The target is a DUF732 domain-containing protein from Oscillatoriales, possibly just one domain of it: MWKPSRIALSLALVLCTATQAKAQDFEEFLQGILTPEEIQVHQQVGSKKAMQLARETCTALNAGDSVTEFATEVAQAIASEGLPQEQLEVRALYSGKIIAVGVAMFCPEHLMQLQELQP

The starting binder is a nanobody of 116 residues: EVQLVESGGGLVQAGGSLRLSCAASGSIGSILSMGWYRQAPGKQRVVVASILFTDDTYYSNSVKGRFTISRDNAKNTVYLQMNSLKPEDTAVYYCWLFDRDLELYWGQGTQVTVSS

The two are predicted to dock like this:
Amino acid sequence: MWKPSRIALSLALVLCTATQAKAQDFEEFLQGILTPEEIQVHQQVGSKKAMQLARETCTALNAGDSVTEFATEVAQAIASEGLPQEQLEVRALYSGKIIAVGVAMFCPEHLMQLQELQP
Amino acid sequence: EVQLVESGGGLVQAGGSLRLSCAASGSIGSILSMGWYRQAPGKQRVVVASILFTDDTYYSNSVKGRFTISRDNAKNTVYLQMNSLKPEDTAVYYCWLFDRDLELYWGQGTQVTVSS
Repeated sequence: MWKPSRIALSLALVLCTATQAKAQDFEEFLQGILTPEEIQVHQQVGSKKAMQLARETCTALNAGDSVTEFATEVAQAIASEGLPQEQLEVRALYSGKIIAVGVAMFCPEHLMQLQELQP
Repeated sequence: EVQLVESGGGLVQAGGSLRLSCAASGSIGSILSMGWYRQAPGKQRVVVASILFTDDTYYSNSVKGRFTISRDNAKNTVYLQMNSLKPEDTAVYYCWLFDRDLELYWGQGTQVTVSS
């Protein structure tokens, strides 16, 4: 698709260095909890989209949604993708872990809500 | 099973300092993060500070610049250095541990009282 110009590359390099450090922390944190099946999902989703979901979790919680409400919205979006039942289950478990990691890393003020997702 | 034991609470004059400790013991797996919440009388339990296994830290706005969280990996212990204490810091301080099984453990709490 579109590639940035050399000037945009210079700016992207500065932002990429800071973003890359956070992405490496997120990736290391995430890989510590994923099963082999979930790692395959993560490879298909990609680190950029996974981090976007993690940050969107915090945006939603900071706006007043509960973690249960947000998790339900994500599950509904996954269900609408038309995947086989077994793939849906792995995708839902994966997405739940992305949500948990996002809260722990980016909005620990909401960490207690994670107990609502884990009996 | 993970057990968390807080220590270091007490009574201190405004402007003073305290250092809280929280030692984790038991069947400790890989720790993803540890931290502190506090609960003031009549209020909800709220975040104070957290530290990730990467040593990245988070502080609530009310304590930023005054409190410092740190950990000792060899001892599975997290510390909260509390400086320039204010009466508003009076609360029960709870240690928490979040592990790689996404299990959240809490200590029993330690009282910090800051007198005027």

The site is mostly helical. The nanobody's CDR loops reach target residues from Asp25 to Ile33 and from Lys97 to Gln118, while its framework rests against Pro108 and Met112. Numbering is sequential along each chain, not by an antibody scheme. All structures and binding outcomes here are computed, with no experiments behind them. Each mutant is built on, and compared with, the parent: the best design so far.

## R100L and L102I

In CDR3, Arg100 lies against target Gly32, while Leu102 touches target Ile33, Lys97 and Ala100. For this variant, predicted binding deteriorates. Leu100 reaches Ile33, but Ile102 keeps only a backbone hydrogen bond to target Gln118. Isoleucine branches closer to the backbone and may fit less well.

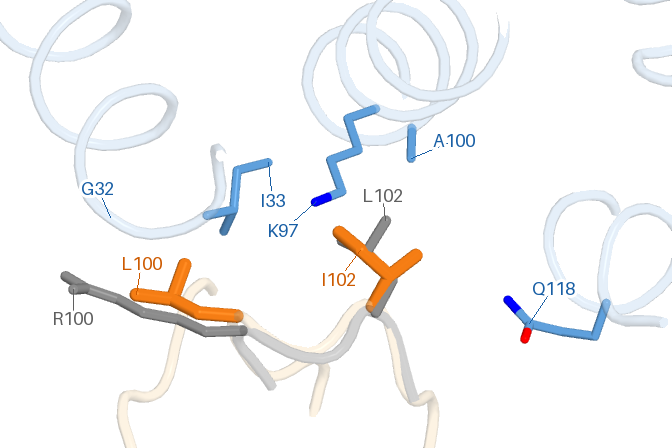
R100L and L102I near target Gly32, Ile33, Lys97 and Ala100, with old side chains gray, new ones orange and target residues blue. The close-ups each come from a single predicted structure, whose polar contacts are dashed; only those that persist from model to model count as bonds in the text.

## L32F, S50Y and L102S

Alongside Leu102, this mutant changes CDR1's Leu32, which touches target Phe29, and CDR2's Ser50, which touches target Pro108. It is predicted to bind far less tightly than the parent. Phe32 adds target Ala104 and Met105, and Tyr50 hydrogen-bonds to the Met105 backbone, but Ser102 hardly reaches the target. Lost packing there could outweigh the gains.

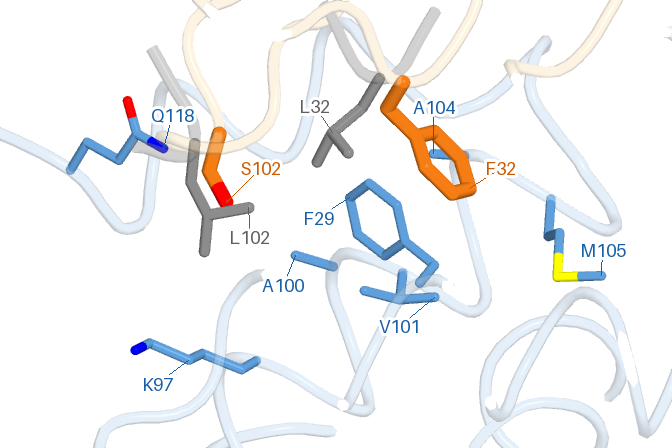
L32F and L102S with target Phe29, Ala100, Ala104 and Met105.

## L32P and R100A

These mutations replace the side chains on target Phe29 and Gly32. This form is predicted to grip much less tightly. Pro32 makes no lasting contact, and Ala100 only grazes the target. Proline may also distort CDR1.

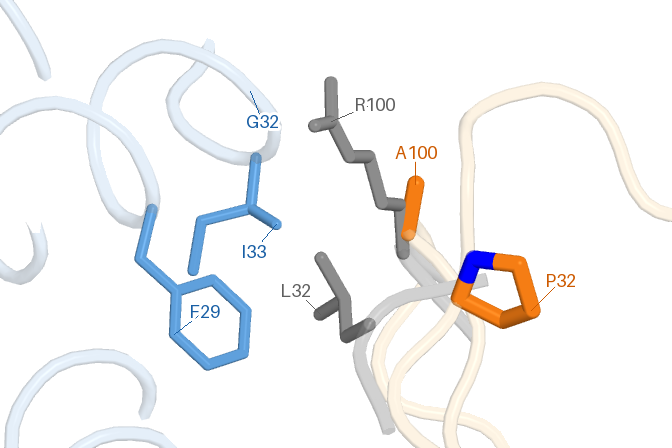
L32P and R100A beside target Phe29, Gly32 and Ile33.

## L104F

Binder Leu104 sits against target Leu111 and Gln115. With L104F, the predicted verdict is essentially no change. Phe104 keeps Leu111 and trades Gln115 for Leu114, so either hydrophobic side chain seems acceptable. Framework Tyr37 loses its hydrogen bonds to the target backbone. The parent stays.

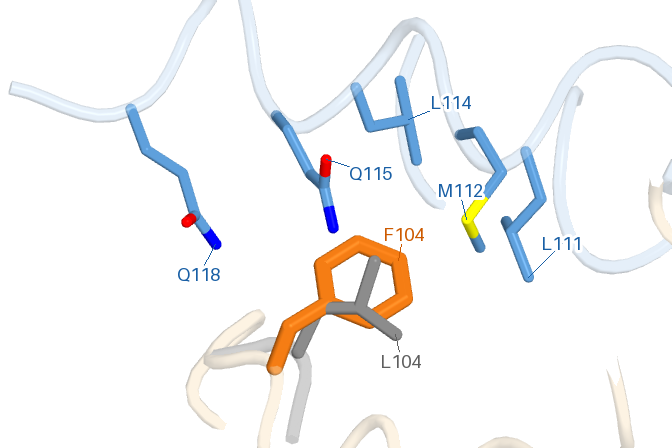
L104F among target Leu111, Leu114 and Gln115.

## F98H and L102Q

Binder Phe98 touches target Ala104 and Leu114, and here it changes together with Leu102. Modelled binding deteriorates sharply. His98 contacts target Ala100 instead, and Gln102 loses Ile33. Both mutations bring polar groups to a largely nonpolar surface, a likely cost.

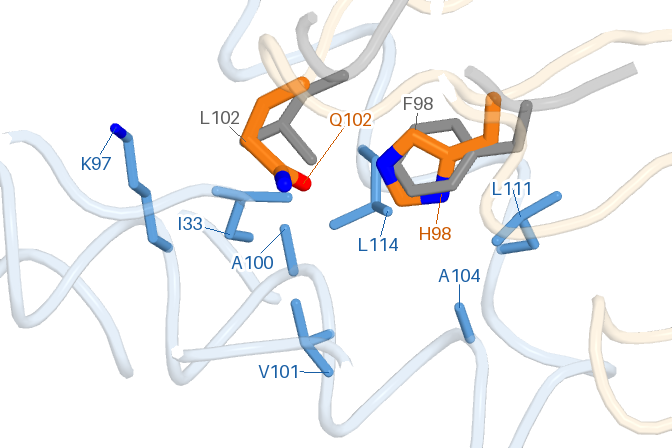
F98H and L102Q with target Ile33, Ala100, Ala104 and Leu114.

## L102N

This time only Leu102 changes, the residue spanning target Ile33, Lys97 and Ala100. Taken alone, L102N is predicted to bind less tightly than the parent. Asn102 merely brushes Lys97 and Ala100, and the backbone bond to Gln118 disappears. With the earlier substitutions, this suggests that both leucine's shape and its hydrophobicity matter.

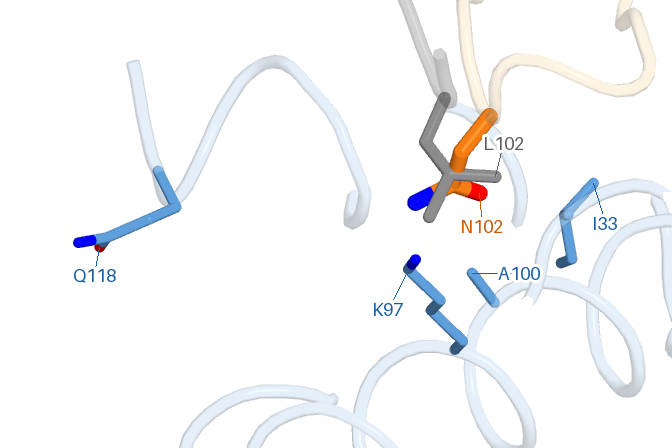
L102N near target Ile33, Lys97, Ala100 and Gln118.

## L32V, F98V and L102I

All three parent residues make nonpolar contacts, including those with target Phe29, Ala104 and Ile33. This form is expected to grip less tightly. Val32 retains Phe29, Val98 shifts to target Leu111, and Ile102 packs only against Ala100. Hydrophobicity without the same reach appears insufficient.

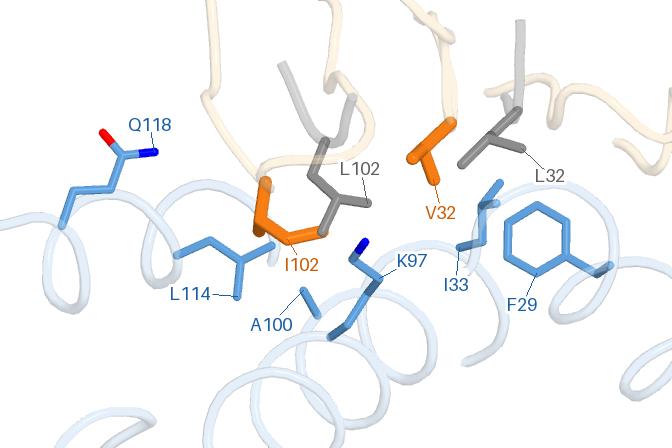
L32V and L102I with target Phe29, Ile33 and Ala100.

## W96R

Trp96, in CDR3, rests on target Leu111. If W96R is introduced, the predicted verdict is severe impairment. No reliable bound arrangement emerges, so there are no new contacts to interpret. Plausibly, a flexible, charged arginine cannot replace a broad ring against leucine.

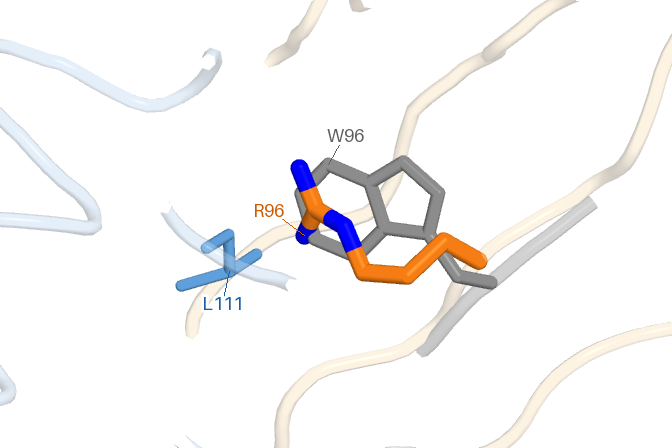
W96R beside target Leu111.

## S50L

The binder's small Ser50 abuts target Pro108. For the S50L variant, computed binding deteriorates greatly. Again the model cannot place the binder with confidence. Leucine's branched shape may fit poorly here, though no contacts are available to show it.

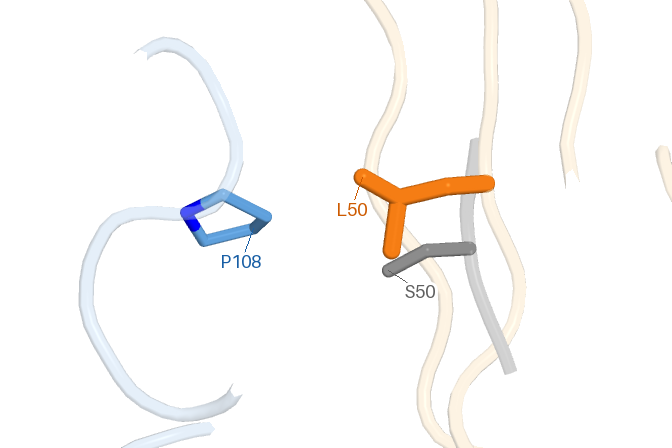
S50L beside target Pro108.

## Y58T and R100E

CDR2's Tyr58 touches target Pro108 and hydrogen-bonds to Glu109, while Arg100 lies on Gly32. This mutant is predicted to bind more tightly, and it becomes the parent. Thr58 keeps Pro108 but loses the hydrogen bond, and Glu100 only skims target Phe29 and Ile33. The contacts do not explain the gain, and neither mutation can be credited alone.

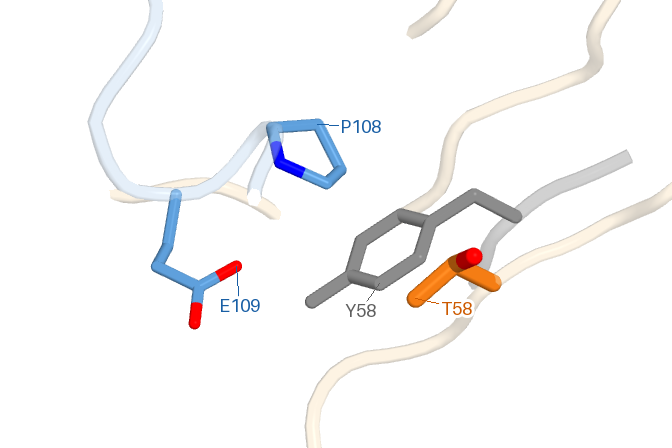
Y58T with target Pro108 and Glu109.

## F53W, D99F and L104T

Binder Phe53 packs against target Phe29, which Asp99 just grazes, and Leu104 meets Leu111 and Gln115. This form is predicted to grip less tightly. Trp53 adds target Asp25 and Met105, but Phe99 finds no steady partner and Thr104 loses Gln115. The smaller, more polar threonine may be part of the cost.

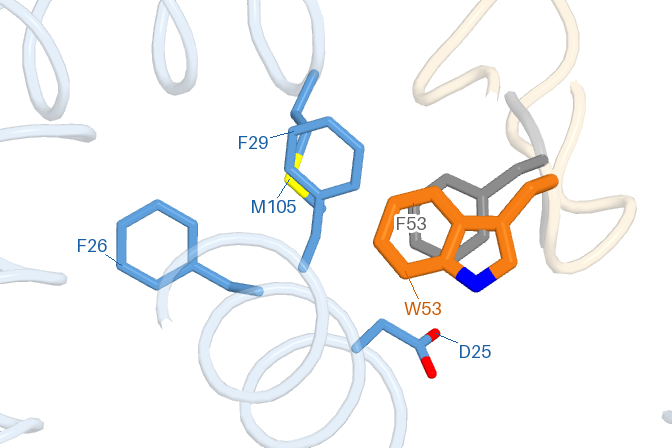
F53W among target Asp25, Phe29 and Met105.

## S30R, T58W and E103I

Binder Ser30 has no steady contact, Thr58 touches target Pro108, and Glu103 brushes Gln118. With these mutations, the predicted verdict is improvement, and all three carry forward. Arg30 reaches target Phe29, Trp58 covers Pro108 and Glu109, and Ile103 makes no lasting contact. Broader packing may be responsible. The gain comes despite the loss of Tyr37's hydrogen bonds to the target backbone.

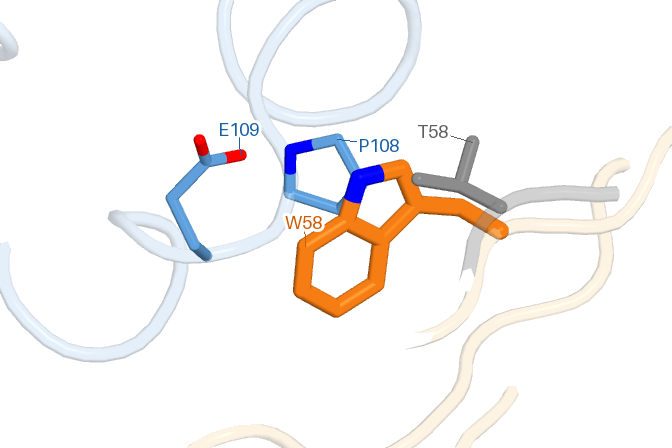
T58W against target Pro108 and Glu109.

## S33I and F53S

Binder Ser33 lightly touches target Ala104 and Leu111, while Phe53 now lies on Asp25 and Phe29. For this variant, predicted binding deteriorates markedly. Ile33 of the binder packs against Phe29 and Ala104, Ser53 scarcely reaches Phe29, and the nanobody shifts, costing Arg30 and Leu32 contacts. Either the lost ring or the added bulk could be responsible.

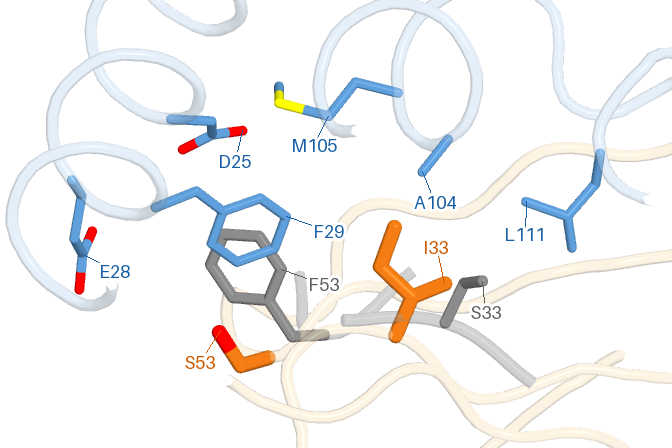
S33I and F53S with target Asp25, Phe29, Ala104 and Leu111.

## D56Y and W58H

Binder Asp56 sits near the like-charged target Asp25, and Trp58 spans Pro108 and Glu109. The mutant is expected to bind less tightly than the parent. Tyr56 removes the charge pairing and hydrogen-bonds to target Lys22, but His58 keeps only Pro108. Reduced coverage might outweigh the electrostatic relief.

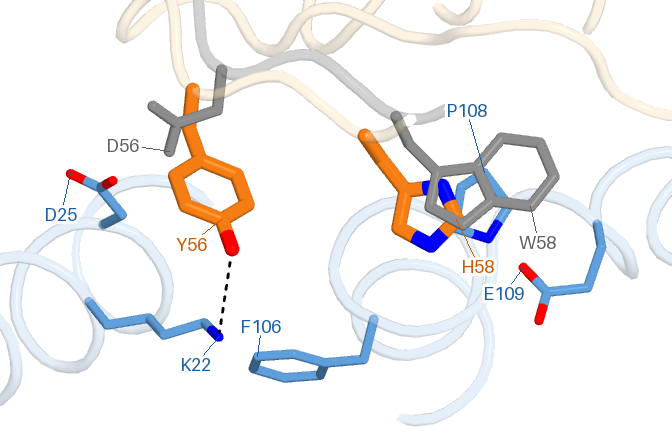
D56Y and W58H with target Lys22, Asp25, Pro108 and Glu109.

## D101A and I103R

Neither Asp101 nor Ile103 in CDR3 touches the target steadily. This form is expected to grip less tightly. Ala101 remains out of contact, Arg103 just reaches target Gln118, and Tyr37 regains its hydrogen bonds. Nothing in these contacts accounts for the decline.

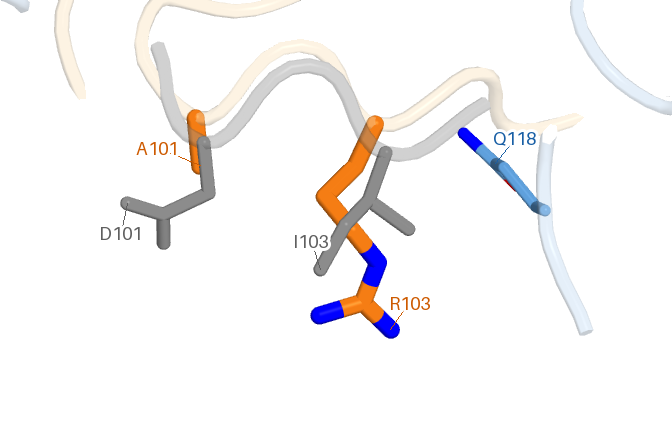
D101A and I103R, with target Gln118.

## S50E

Ser50 still borders target Pro108 in this parent. If S50E is introduced, the predicted verdict is little change, so the serine stays. Glu50 keeps Pro108, and Tyr37's hydrogen bonds return. Although the parent differs from the one used for S50L, this tolerance suggests that size alone is not the issue at position 50.

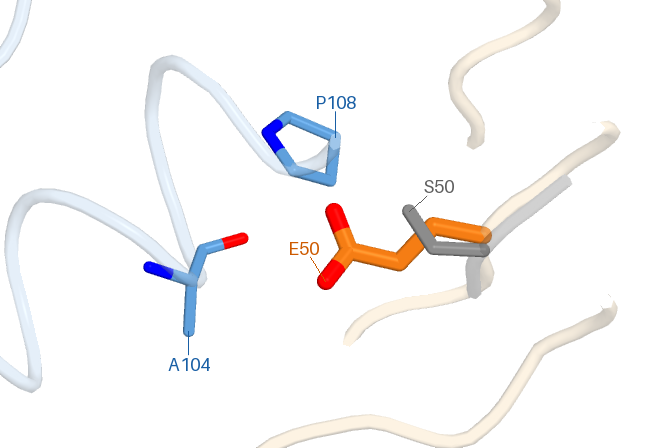
S50E near target Ala104 and Pro108.

## M34E

Met34, in CDR1, has no steady contact with the target. For the M34E variant, modelled binding improves, making it the new parent. Glu34 has no such contact either, so the interface offers no explanation. An indirect effect on loop shape is possible.

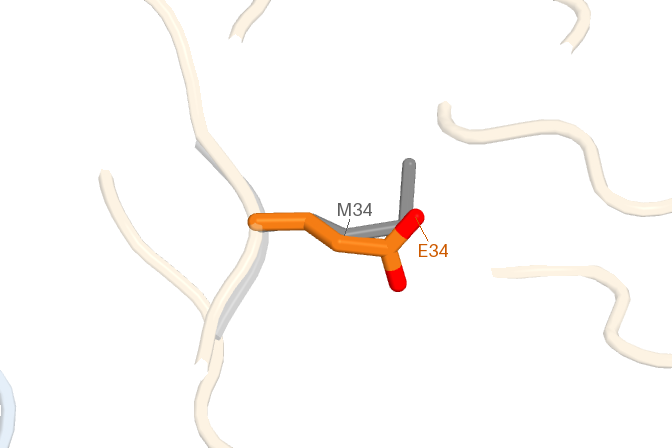
M34E, with no target residue close enough to be drawn.

## L52Y, W58Y and I103Y

Binder Leu52 touches target Met105, Trp58 covers Pro108 and Glu109, and Ile103 now grazes Gln118. This mutant is predicted to bind far less tightly than the parent. Tyr52 hydrogen-bonds to the backbone of target Ala104 and Met105, and Tyr103 packs against Gln118. However, Tyr58 loses Glu109, Phe53 loses Met105 and Phe98 loses Leu111. The new bonds apparently fail to compensate for the disturbed packing.

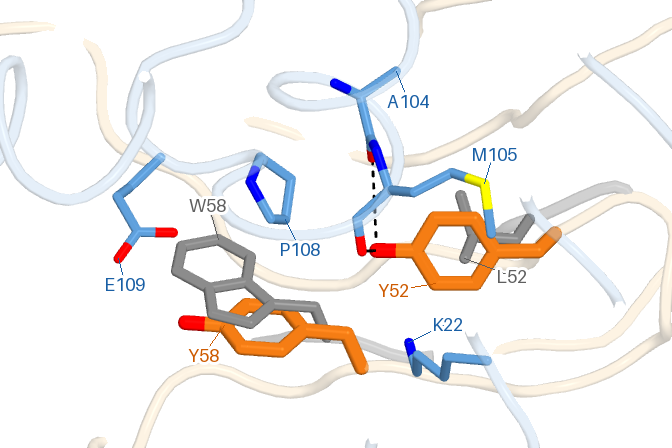
L52Y and W58Y with target Ala104, Met105, Pro108 and Glu109.

## The design and its target

The best design carries S30R, M34E, Y58W, R100E and E103I. It has a confidently modelled interface and is predicted to bind far better than the starting nanobody.

Its sequence is: EVQLVESGGGLVQAGGSLRLSCAASGSIGRILSEGWYRQAPGKQRVVVASILFTDDTWYSNSVKGRFTISRDNAKNTVYLQMNSLKPEDTAVYYCWLFDEDLILYWGQGTQVTVSS

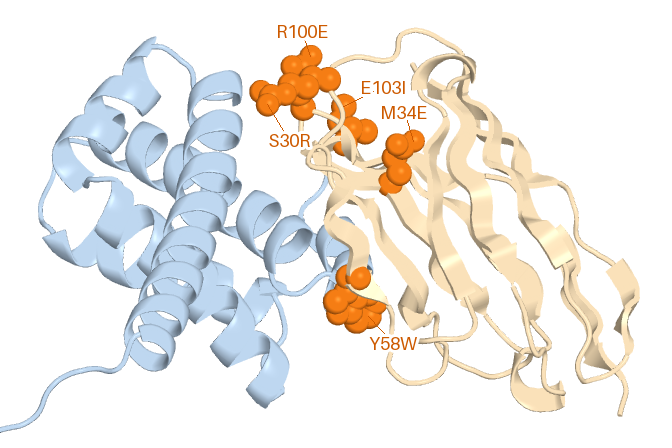
The final complex, with the target pale blue, the binder pale orange and side chains that differ from the start as orange spheres.

The predictions favor well-fitted hydrophobic packing. In CDR3, they favor Trp96 on target Leu111 and Leu102 on target Ile33 and Lys97, both supported by single mutations. Phe98 bridges target Ala100, Ala104, Leu111 and Leu114, and position 104 accepts leucine or phenylalanine.

Around target Phe29, the favored binder residues are Arg30, Leu32 and Phe53. Further along, Leu52 meets target Met105 and Trp58 covers Pro108 and Glu109, though the evidence for all of these comes from combined mutations. Framework Tyr37, Arg45 and Trp106 complete the interface around target Met112 and Gln115. Binder position 50 accepts serine or glutamate, and Glu34 is favored without touching the target.

The predictions argue against leucine at 50, arginine at 96, and small or polar replacements for the main hydrophobic side chains. They also discourage trading packing for hydrogen bonds: Tyr37's bonds come and go without tracking the outcome, and the best design does without them.